# Mutating a minibinder against ribosomal protein uS2

The binder covered a largely hydrophobic surface of the bacterial small ribosomal subunit protein uS2, formed by loops and neighbouring helices and edged with charged residues. The starting design, a 79-residue minibinder, met this surface mainly through two helices, with support from its strands. All structures and binding effects described here were predicted, not measured.

Target sequence: METLFEAGVHFGHPTRKWNPKMEKYIFGQRSKTHIIDLDKTISQLNKAKEYVRKIVSEGGKCMFVGTKFQAQACIKEEAIKSNSMYVSERWLGGMLTNFETIKDRISRLKNLEKTANDPSNSRLTKKERQVISTQIQKLEKFFGGIKDISDYPDVIFVIDIEKENIVVREAKTVGVPVIALVDTNSDPTGIEIPIPGNDDAVRSIKLVTSLISNAVIEGNGIFEKNKIEQEKEQNLKSVQNSNSEKRPNSKESEAKNSKKVDKSD

Starting binder sequence: SIEEEDERENRRNLRAIRKFIRQGSRILSSKDEEAKEVVRTILSEPQRVILMKGGRPIESISVYVEGGKLFVVIEDLSQ

Predicted complex (target, then binder):
């Protein structure tokens, strides 16, 4: 007790005491204690944000993955906010390593949606429309977040590398870097940027996921700015080339009555 | 022995919780609003160590944040 007070930490008066009734649940449920290194969490989070921002600023794509109950809503929401891909319901084996099969399933989902939304399709019965709706719902669960996938994502953000071990193995196989919120007990081998934290707490998951999503949004902004600047340069070159072609071209050779003085400098 | 193991583990836990308290206090006093938010979020659930003697818990040390300030609660469990 005295040793802790001698740590020189400034505290306000204790305004909250531990509820004694919770003691039996805490002891019975977790006997091991792992204290988070806050400086490491912050440094790894900053590295992850910079990594993602850089990739996206160059046109790269991010995928958000988290299928545990605590993560599902957050993963979907933050991916949509940042125009990113996501898997929140369930990762199907082969989503990266069997890419052609996945493209076929996405194509089927898109075709079913076309059929269901075409008001001129008078040949469908009520039962047939219900069957199509059910098929769409089933496919949307798994593929809704990757409908626009044309190539591997350039980075994958994962909540809980033990829950999502299939994702990590497939990403390693196809050479896609993984950044992840990891529990302090997890083995971070194979993870490009592990972020130590609480991968079971909704608030922790939401905060980290939102910070990564914001880095994607920043990267998108940089990419768009660079694209606009590149288009301006291309347009300027096109005008310059057009003027150059006119000066040395057939108009001067066609002018029989007077030769243009070639002042072209 | 059990007593020697408990003493080693208690020292390790005390070192870890002291480091955590110092880090948290420093970050919460900084101008880095994002780092402050990370610390407040981590401490929305208390960080806790249990000190042992003879295989029985004798003390708990909990750390949490309230009103942007870091609080330490110490409870005697030996009864």
């Amino acid at each position: 007790m005295e040793t802790l007070f001698e740590a020189g930490v400034h505290f306000g008066h204790p305004t909250r005491k531990w509820n004694p009734k919770m003691e039996k649940y805490i002891f019975g449920q977790r006997s091991k204690t792992h204290i988070i290194d806050l400086d490491k969490t912050i440094s790894q989070l900053n590295k992850a944000k910079e990594y993602v921002r850089k990739i996206v600023s160059e046109g790269g794509k991010c995928m958000f993955v988290g299928t545990k109950f605590q993560a599902q809503a957050c993963i979907k929401e933050e991916a949509i906010k940042s125009n990113s891909m996501y898997v929140s319901e369930r990762w199907l084996g082969g989503m990266l390593t069997n890419f052609e099969t996945i493209k076929d399933r996405i194509s089927r989902l898109k075709n079913l949606e076309k059929t269901a939304n075409d008001p001129s399709n008078s040949r469908l019965t009520k039962k047939e429309r219900q069957v199509i709706s059910t098929q769409i719902q089933k496919l949307e669960k798994f593929f809704g977040g990757i409908k626009d996938i044309s190539d591997y994502p350039d980075v994958i953000f994962v909540i809980d590398i033990e829950k999502e071990n299939i994702v990590v193995r497939e990403a390693k196989t196809v050479g896609v870097p993984v950044i992840a919120l990891v529990d302090t007990n997890s083995d971070p081998t194979g993870i490009e940027i592990p972020i130590p934290g609480n991968d079971d707490a909704v608030r922790s998951i939401k905060l980290v996921t939102s910070l990564i999503s914001n880095a994607v949004i920043e990267g998108n902004g940089i990419f768009e700015k660079n694209k606009i600047e590149q288009e301006k340069e291309q347009n300027l070159k096109s005008v310059q080339n057009s003027n150059s072609e006119k000066r040395p071209n057939s108009k001067e050779s066609e002018a029989k009555n007077s030769k243009k003085v070639d002042k072209s400098d | 022995s059990i007593e020697e193991e408990d003493e080693r583990e208690n020292r390790r836990n005390l070192r870890a919780i002291r480091k955590f308290i110092r880090q948290g206090s420093r970050i919460l006093s900084s101008k880095d609003e994002e780092a402050k938010e990370v610390v407040r979020t981590i401490l929305s659930e208390p960080q806790r160590v249990i000190l042992m003697k003879g295989g029985r818990p004798i003390e708990s040390i909990s750390v949490y944040v309230e009103g942007g300030k870091l609080f330490v609660v110490i409870e005697d469990l030996s009864q």

Each candidate was made from the running best, initially the starting design, and compared with it.

## L77M

Binder Leu77 lay in a loop and made no lasting contact with the target. Introduced into this binder, L77M was predicted to be neutral for binding. The methionine also stayed clear of the target, which probably explains the result.

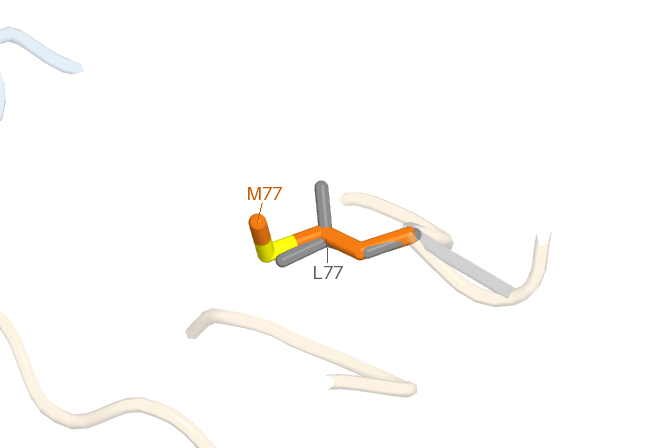
L77M is shown with the old side chain gray and the new one orange; target residues, blue in close-ups, are too distant to appear. These views use one predicted model apiece and draw its polar contacts as dashes; the description keeps to bonds found in a majority of the models.

## E34Q

In helix 2, binder Glu34 formed a salt bridge with target Lys49 and touched Leu211. With E34Q engineered in, the target was expected to find the binder an essentially unchanged partner. Gln34 hydrogen-bonded to target Asn46 and Lys49 and still touched Leu211, so neutral hydrogen bonds may have compensated for the lost charge pair.

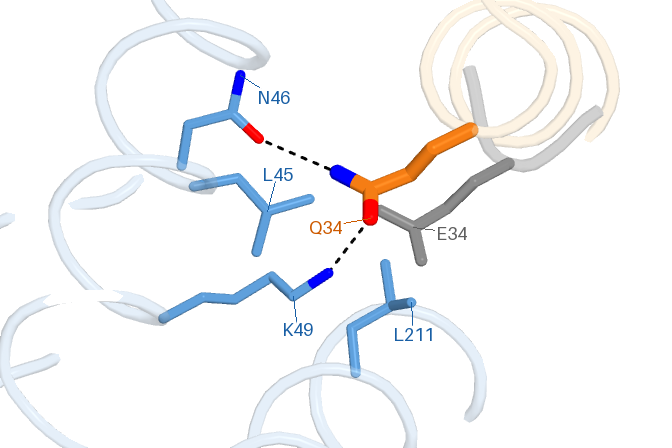
E34Q is shown with target Leu45, Asn46, Lys49 and Leu211.

## I50F

Binder Ile50, in strand 1, only grazed target Phe27. For the I50F variant, predicted affinity stayed about level with the running best. The new ring rested against Phe27, but binder Val72 lost target Phe11, and gains and losses across the interface may have cancelled.

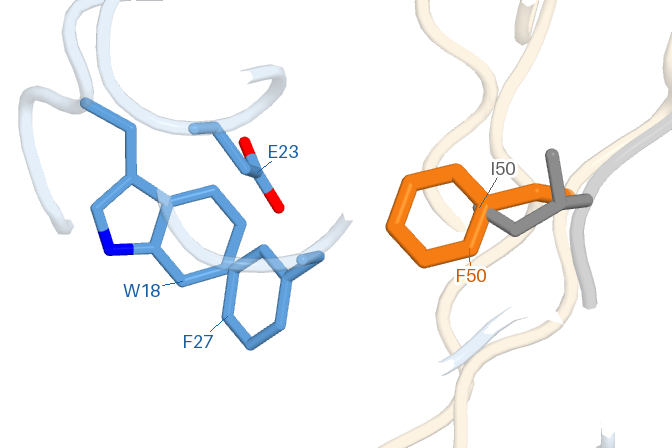
I50F is shown with target Trp18, Glu23 and Phe27.

## I74T

Binder Ile74, in strand 3, had no consistent partner on the target. Once I74T was made, the modelled interaction was strengthened, and this candidate became the running best. Thr74 touched target Met1. Elsewhere, binder Arg18 reached target Leu4, binder Glu75 met target Pro20, and binder Arg48 formed a salt bridge with target Glu23. Threonine keeps the branched shape that suits a strand while being smaller and more polar, which may have let the sheet settle against the target.

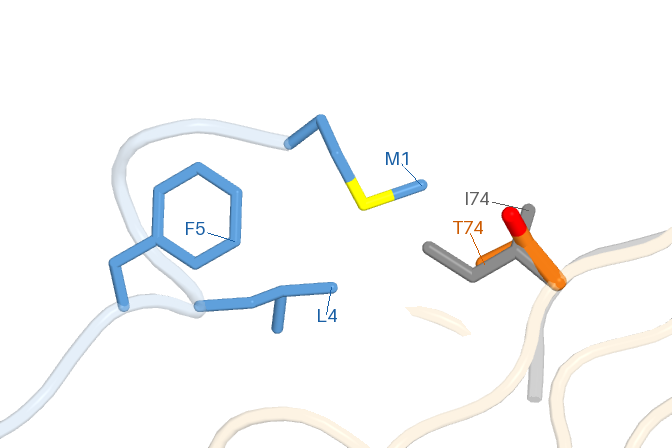
I74T is shown with target Met1, Leu4 and Phe5.

## S25K

Binder Ser25, in helix 1, brushed target Ala7 and Val9. Introducing S25K was a neutral change for predicted binding. The lysine only skirted target Gly8 and Val9 and formed no salt bridge, so its charge apparently went unused.

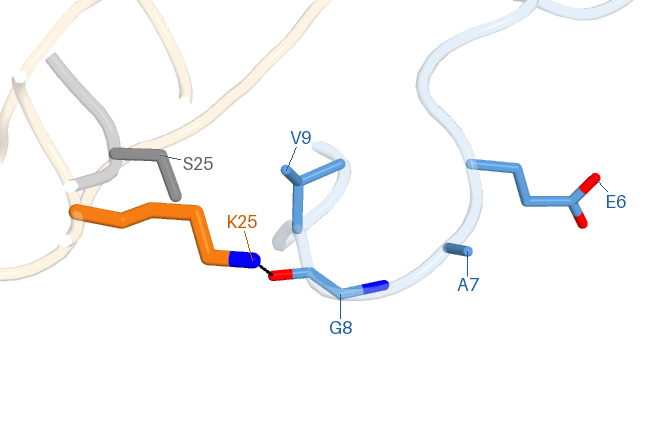
S25K is shown with target Glu6, Ala7, Gly8 and Val9.

## R56K

Binder Arg56, in strand 2, did not stably engage the target. With R56K in place, the binder was predicted to be much the same partner. Lys56 was equally unengaged, consistent with a charge-conserving exchange outside the interface.

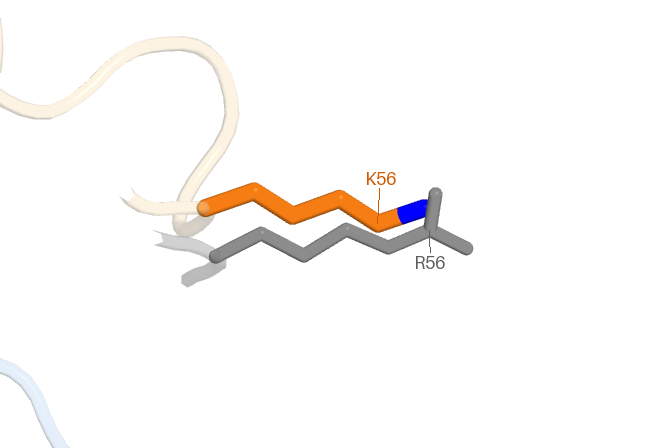
R56K is shown with no target residue near enough to draw.

## I27V

Binder Ile27, in helix 1, lay against target Ile42. For the I27V variant, computed affinity fell relative to the running best. Valine still reached Ile42 but, being one carbon smaller, probably covered it less fully. Contacts from binder Tyr64 to target Arg16 and from binder Glu75 to target Pro20 also disappeared, although the neutral R56K candidate had lost these too.

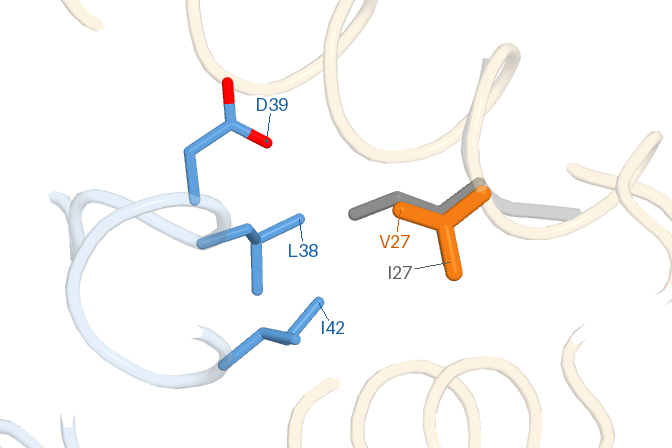
I27V is shown with target Leu38, Asp39 and Ile42.

## A35I

Binder Ala35 met the same target Ile42 from helix 2. Once A35I was made, the predicted interaction was undermined, and the mutation was dropped. Ile35 kept the contact, and binder Ser62 gained one with target Trp18. A bulky, branched side chain may have crowded a space suited to alanine, and isoleucine is also less favorable in a helix.

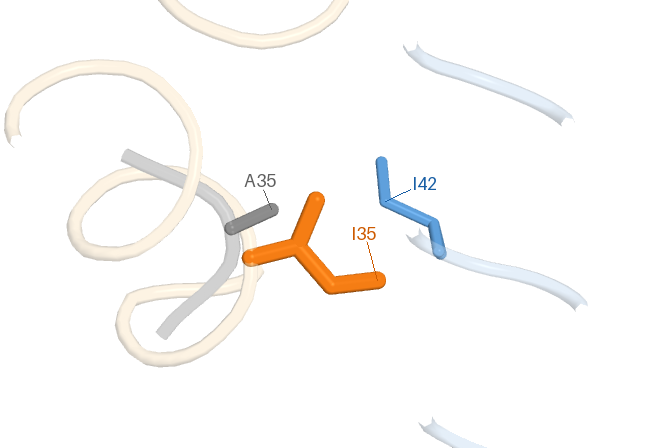
A35I is shown with target Ile42.

## I17V

Binder Ile17, in helix 1, rested on target Ile35. Introduced into the running best, I17V was a predicted setback for binding and was not kept. Val17 still touched Ile35, but the pose shifted: binder Ala16 lost target Ile35, and binder Arg18 and Arg48 lost the contacts gained with I74T. The longer side chain may have helped hold the helix in position.

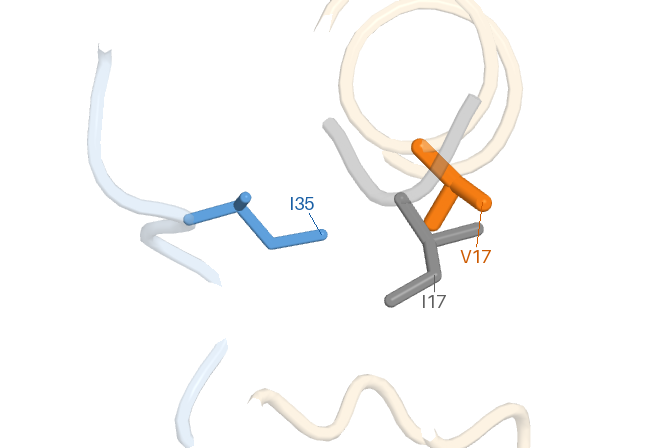
I17V is shown with target Ile35.

## A16L

Binder Ala16, in helix 1, also touched target Ile35. With A16L engineered in, the target was expected to find the binder neither tighter nor looser. Leu16 contacted Ile35 while binder Ile17 ceased to, suggesting that one hydrophobic contact had replaced another. A new salt bridge from binder Glu5 to target Arg30 brought no evident net benefit.

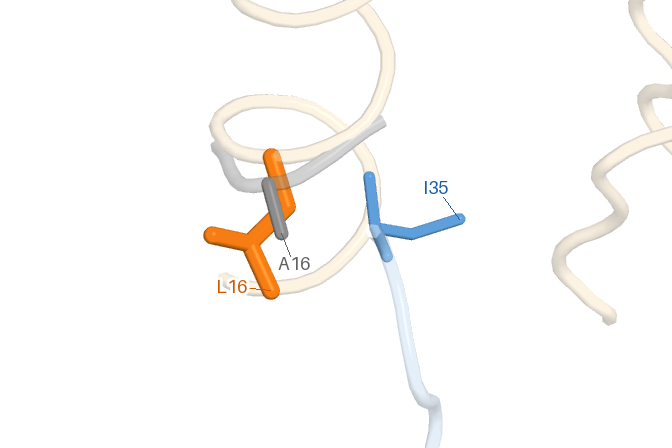
A16L is shown with target Ile35.

## P57Y

In the running best, binder Pro57 of strand 2 made only glancing contact with target Lys24. Predicted affinity for the P57Y variant stayed level. Tyr57 hydrogen-bonded to the backbone of target Glu23, but losses elsewhere, including the salt bridge from binder Arg48 to that residue, may have offset the gain.

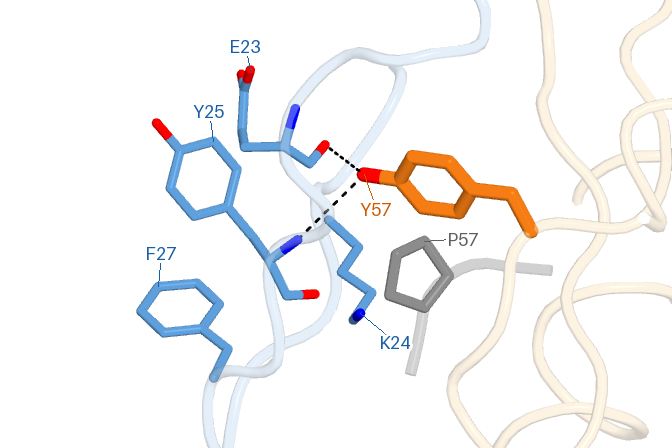
P57Y is shown with target Glu23, Lys24, Tyr25 and Phe27.

## L70A

Binder Leu70, in strand 3, touched target Val9 and paired backbone to backbone with His10. Once L70A was made, the modelled interaction was about as strong as in the running best. The pose shifted, yet Ala70 retained the backbone hydrogen bond and met target Phe11. The pairing probably mattered more here than side-chain size.

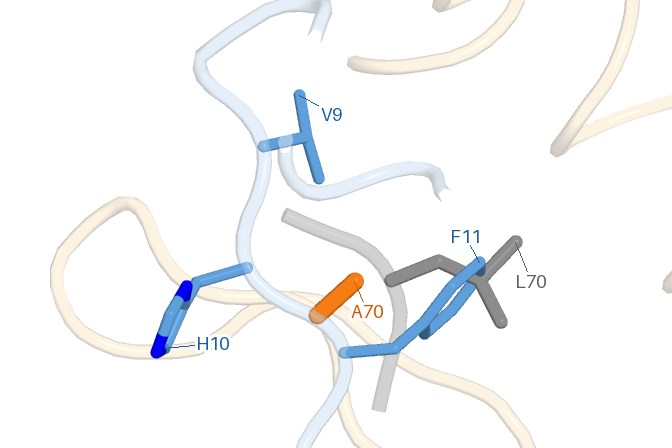
L70A is shown with target Val9, His10 and Phe11, the old binder overlaid on the new pose.

## E34I

Binder Glu34 still paired with target Lys49 and lay against Leu211. Introducing E34I was predicted to be neutral for binding. Isoleucine gave up the salt bridge and kept the Leu211 contact. Together with E34Q, this suggested that the charge was dispensable, as it often is in exposed salt bridges that compete with water.

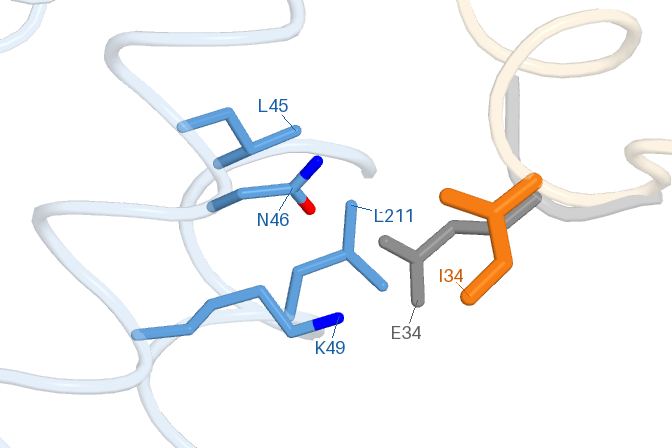
E34I is shown with target Leu45, Asn46, Lys49 and Leu211.

## A16E

Binder Ala16 offered only a methyl side chain to target Ile35. With A16E engineered in, the target was predicted to find the binder a tighter partner, and the mutation joined I74T in the running best. Glu16 lay against target His34 and Ile35, hydrogen-bonding to His34 and to the Ile35 backbone, while binder Arg12 also bonded to His34. Since leucine had been neutral here, the gain plausibly came from adding a polar tip to the longer side chain.

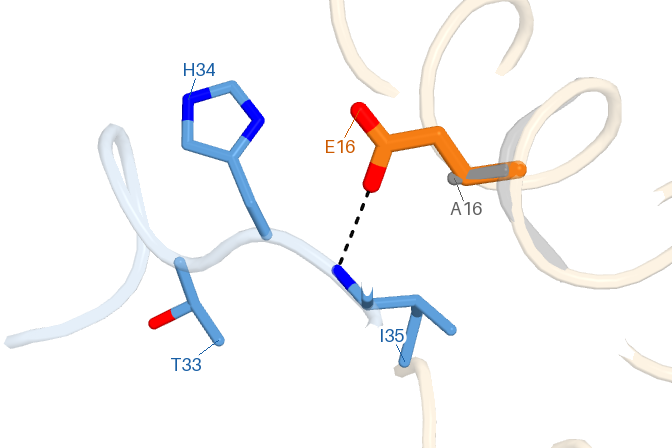
A16E is shown with target Thr33, His34 and Ile35.

## R56K revisited

Binder Arg56 still lacked a persistent target contact in the new running best. For the R56K variant, computed affinity again stayed level. Lysine formed no stable contact and none changed elsewhere, supporting the view that this position was peripheral.

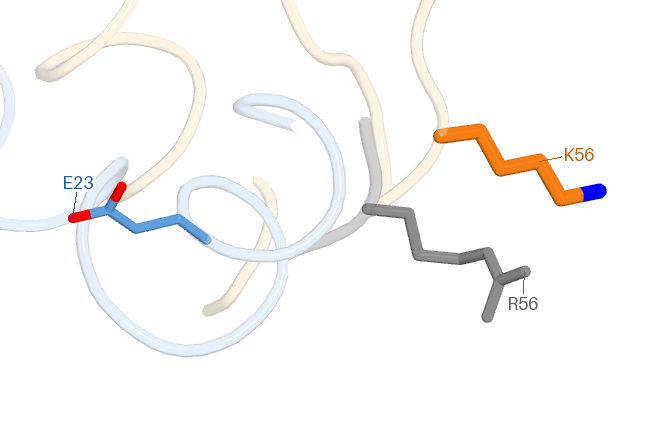
R56K is shown with target Glu23.

## F20L

Binder Phe20, in helix 1, sat against target Ile35 and Leu38. Once F20L was made, the predicted interaction was strengthened, and this candidate became the running best. Leu20 kept both partners, binder Gln47 hydrogen-bonded to the backbone of target Ile36, and binder Ile50 met target Tyr25. Binder Arg12 and Glu16 lost their hydrogen bonds to target His34. Leucine may have fitted this aliphatic patch better than a rigid ring, allowing strand 1 to approach.

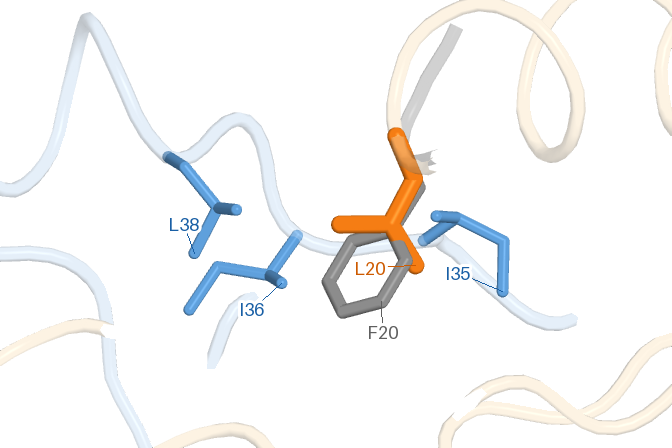
F20L is shown with target Ile35, Ile36 and Leu38.

## The resulting design and the target's preferences

The best design overall carried A16E/F20L/I74T. It was predicted to bind far better than the starting design, and its interface was modelled with confidence.

Final binder sequence: SIEEEDERENRRNLREIRKLIRQGSRILSSKDEEAKEVVRTILSEPQRVILMKGGRPIESISVYVEGGKLFVVTEDLSQ

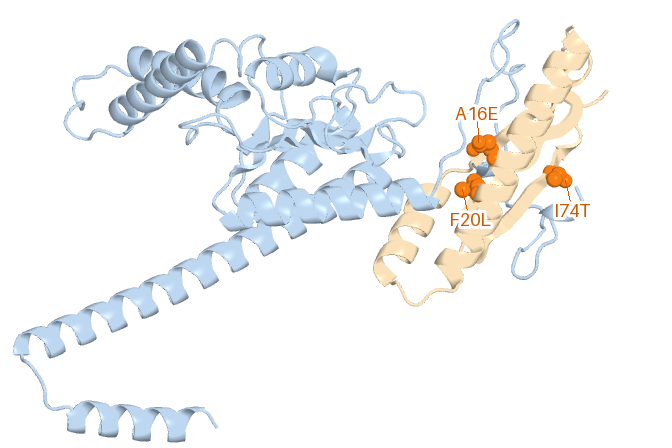
The final complex is shown with the target pale blue, the binder pale orange and the A16E/F20L/I74T side chains as orange spheres.

The predictions favored closely fitted aliphatic side chains over target Ile35, Leu38 and Ile42: isoleucine at binder positions 17 and 27, leucine at 20 and alanine at 35. Beside this core, they favored glutamate at binder position 16 over alanine or leucine, although its hydrogen bonds did not persist in the final model, and threonine over isoleucine at 74.

The final interface also included contacts whose importance was not tested directly. Binder Lys19, Gln23 and Arg26 supplied positive charges and hydrogen bonds to target Asp37 and Asp39, while binder Glu5 and Asp6 paired with target Arg30. Binder Val38 and Thr41 covered target Leu207, and the backbone of binder Leu70 and Val72 paired with target His10.

The substitutions tried at binder positions 25, 34, 50, 56, 57, 70 and 77 made little predicted difference, even when they added a contact. The changes to avoid, according to the predictions, were those that altered the fit of the core by shortening binder Ile17 or Ile27 to valine or enlarging binder Ala35 to isoleucine.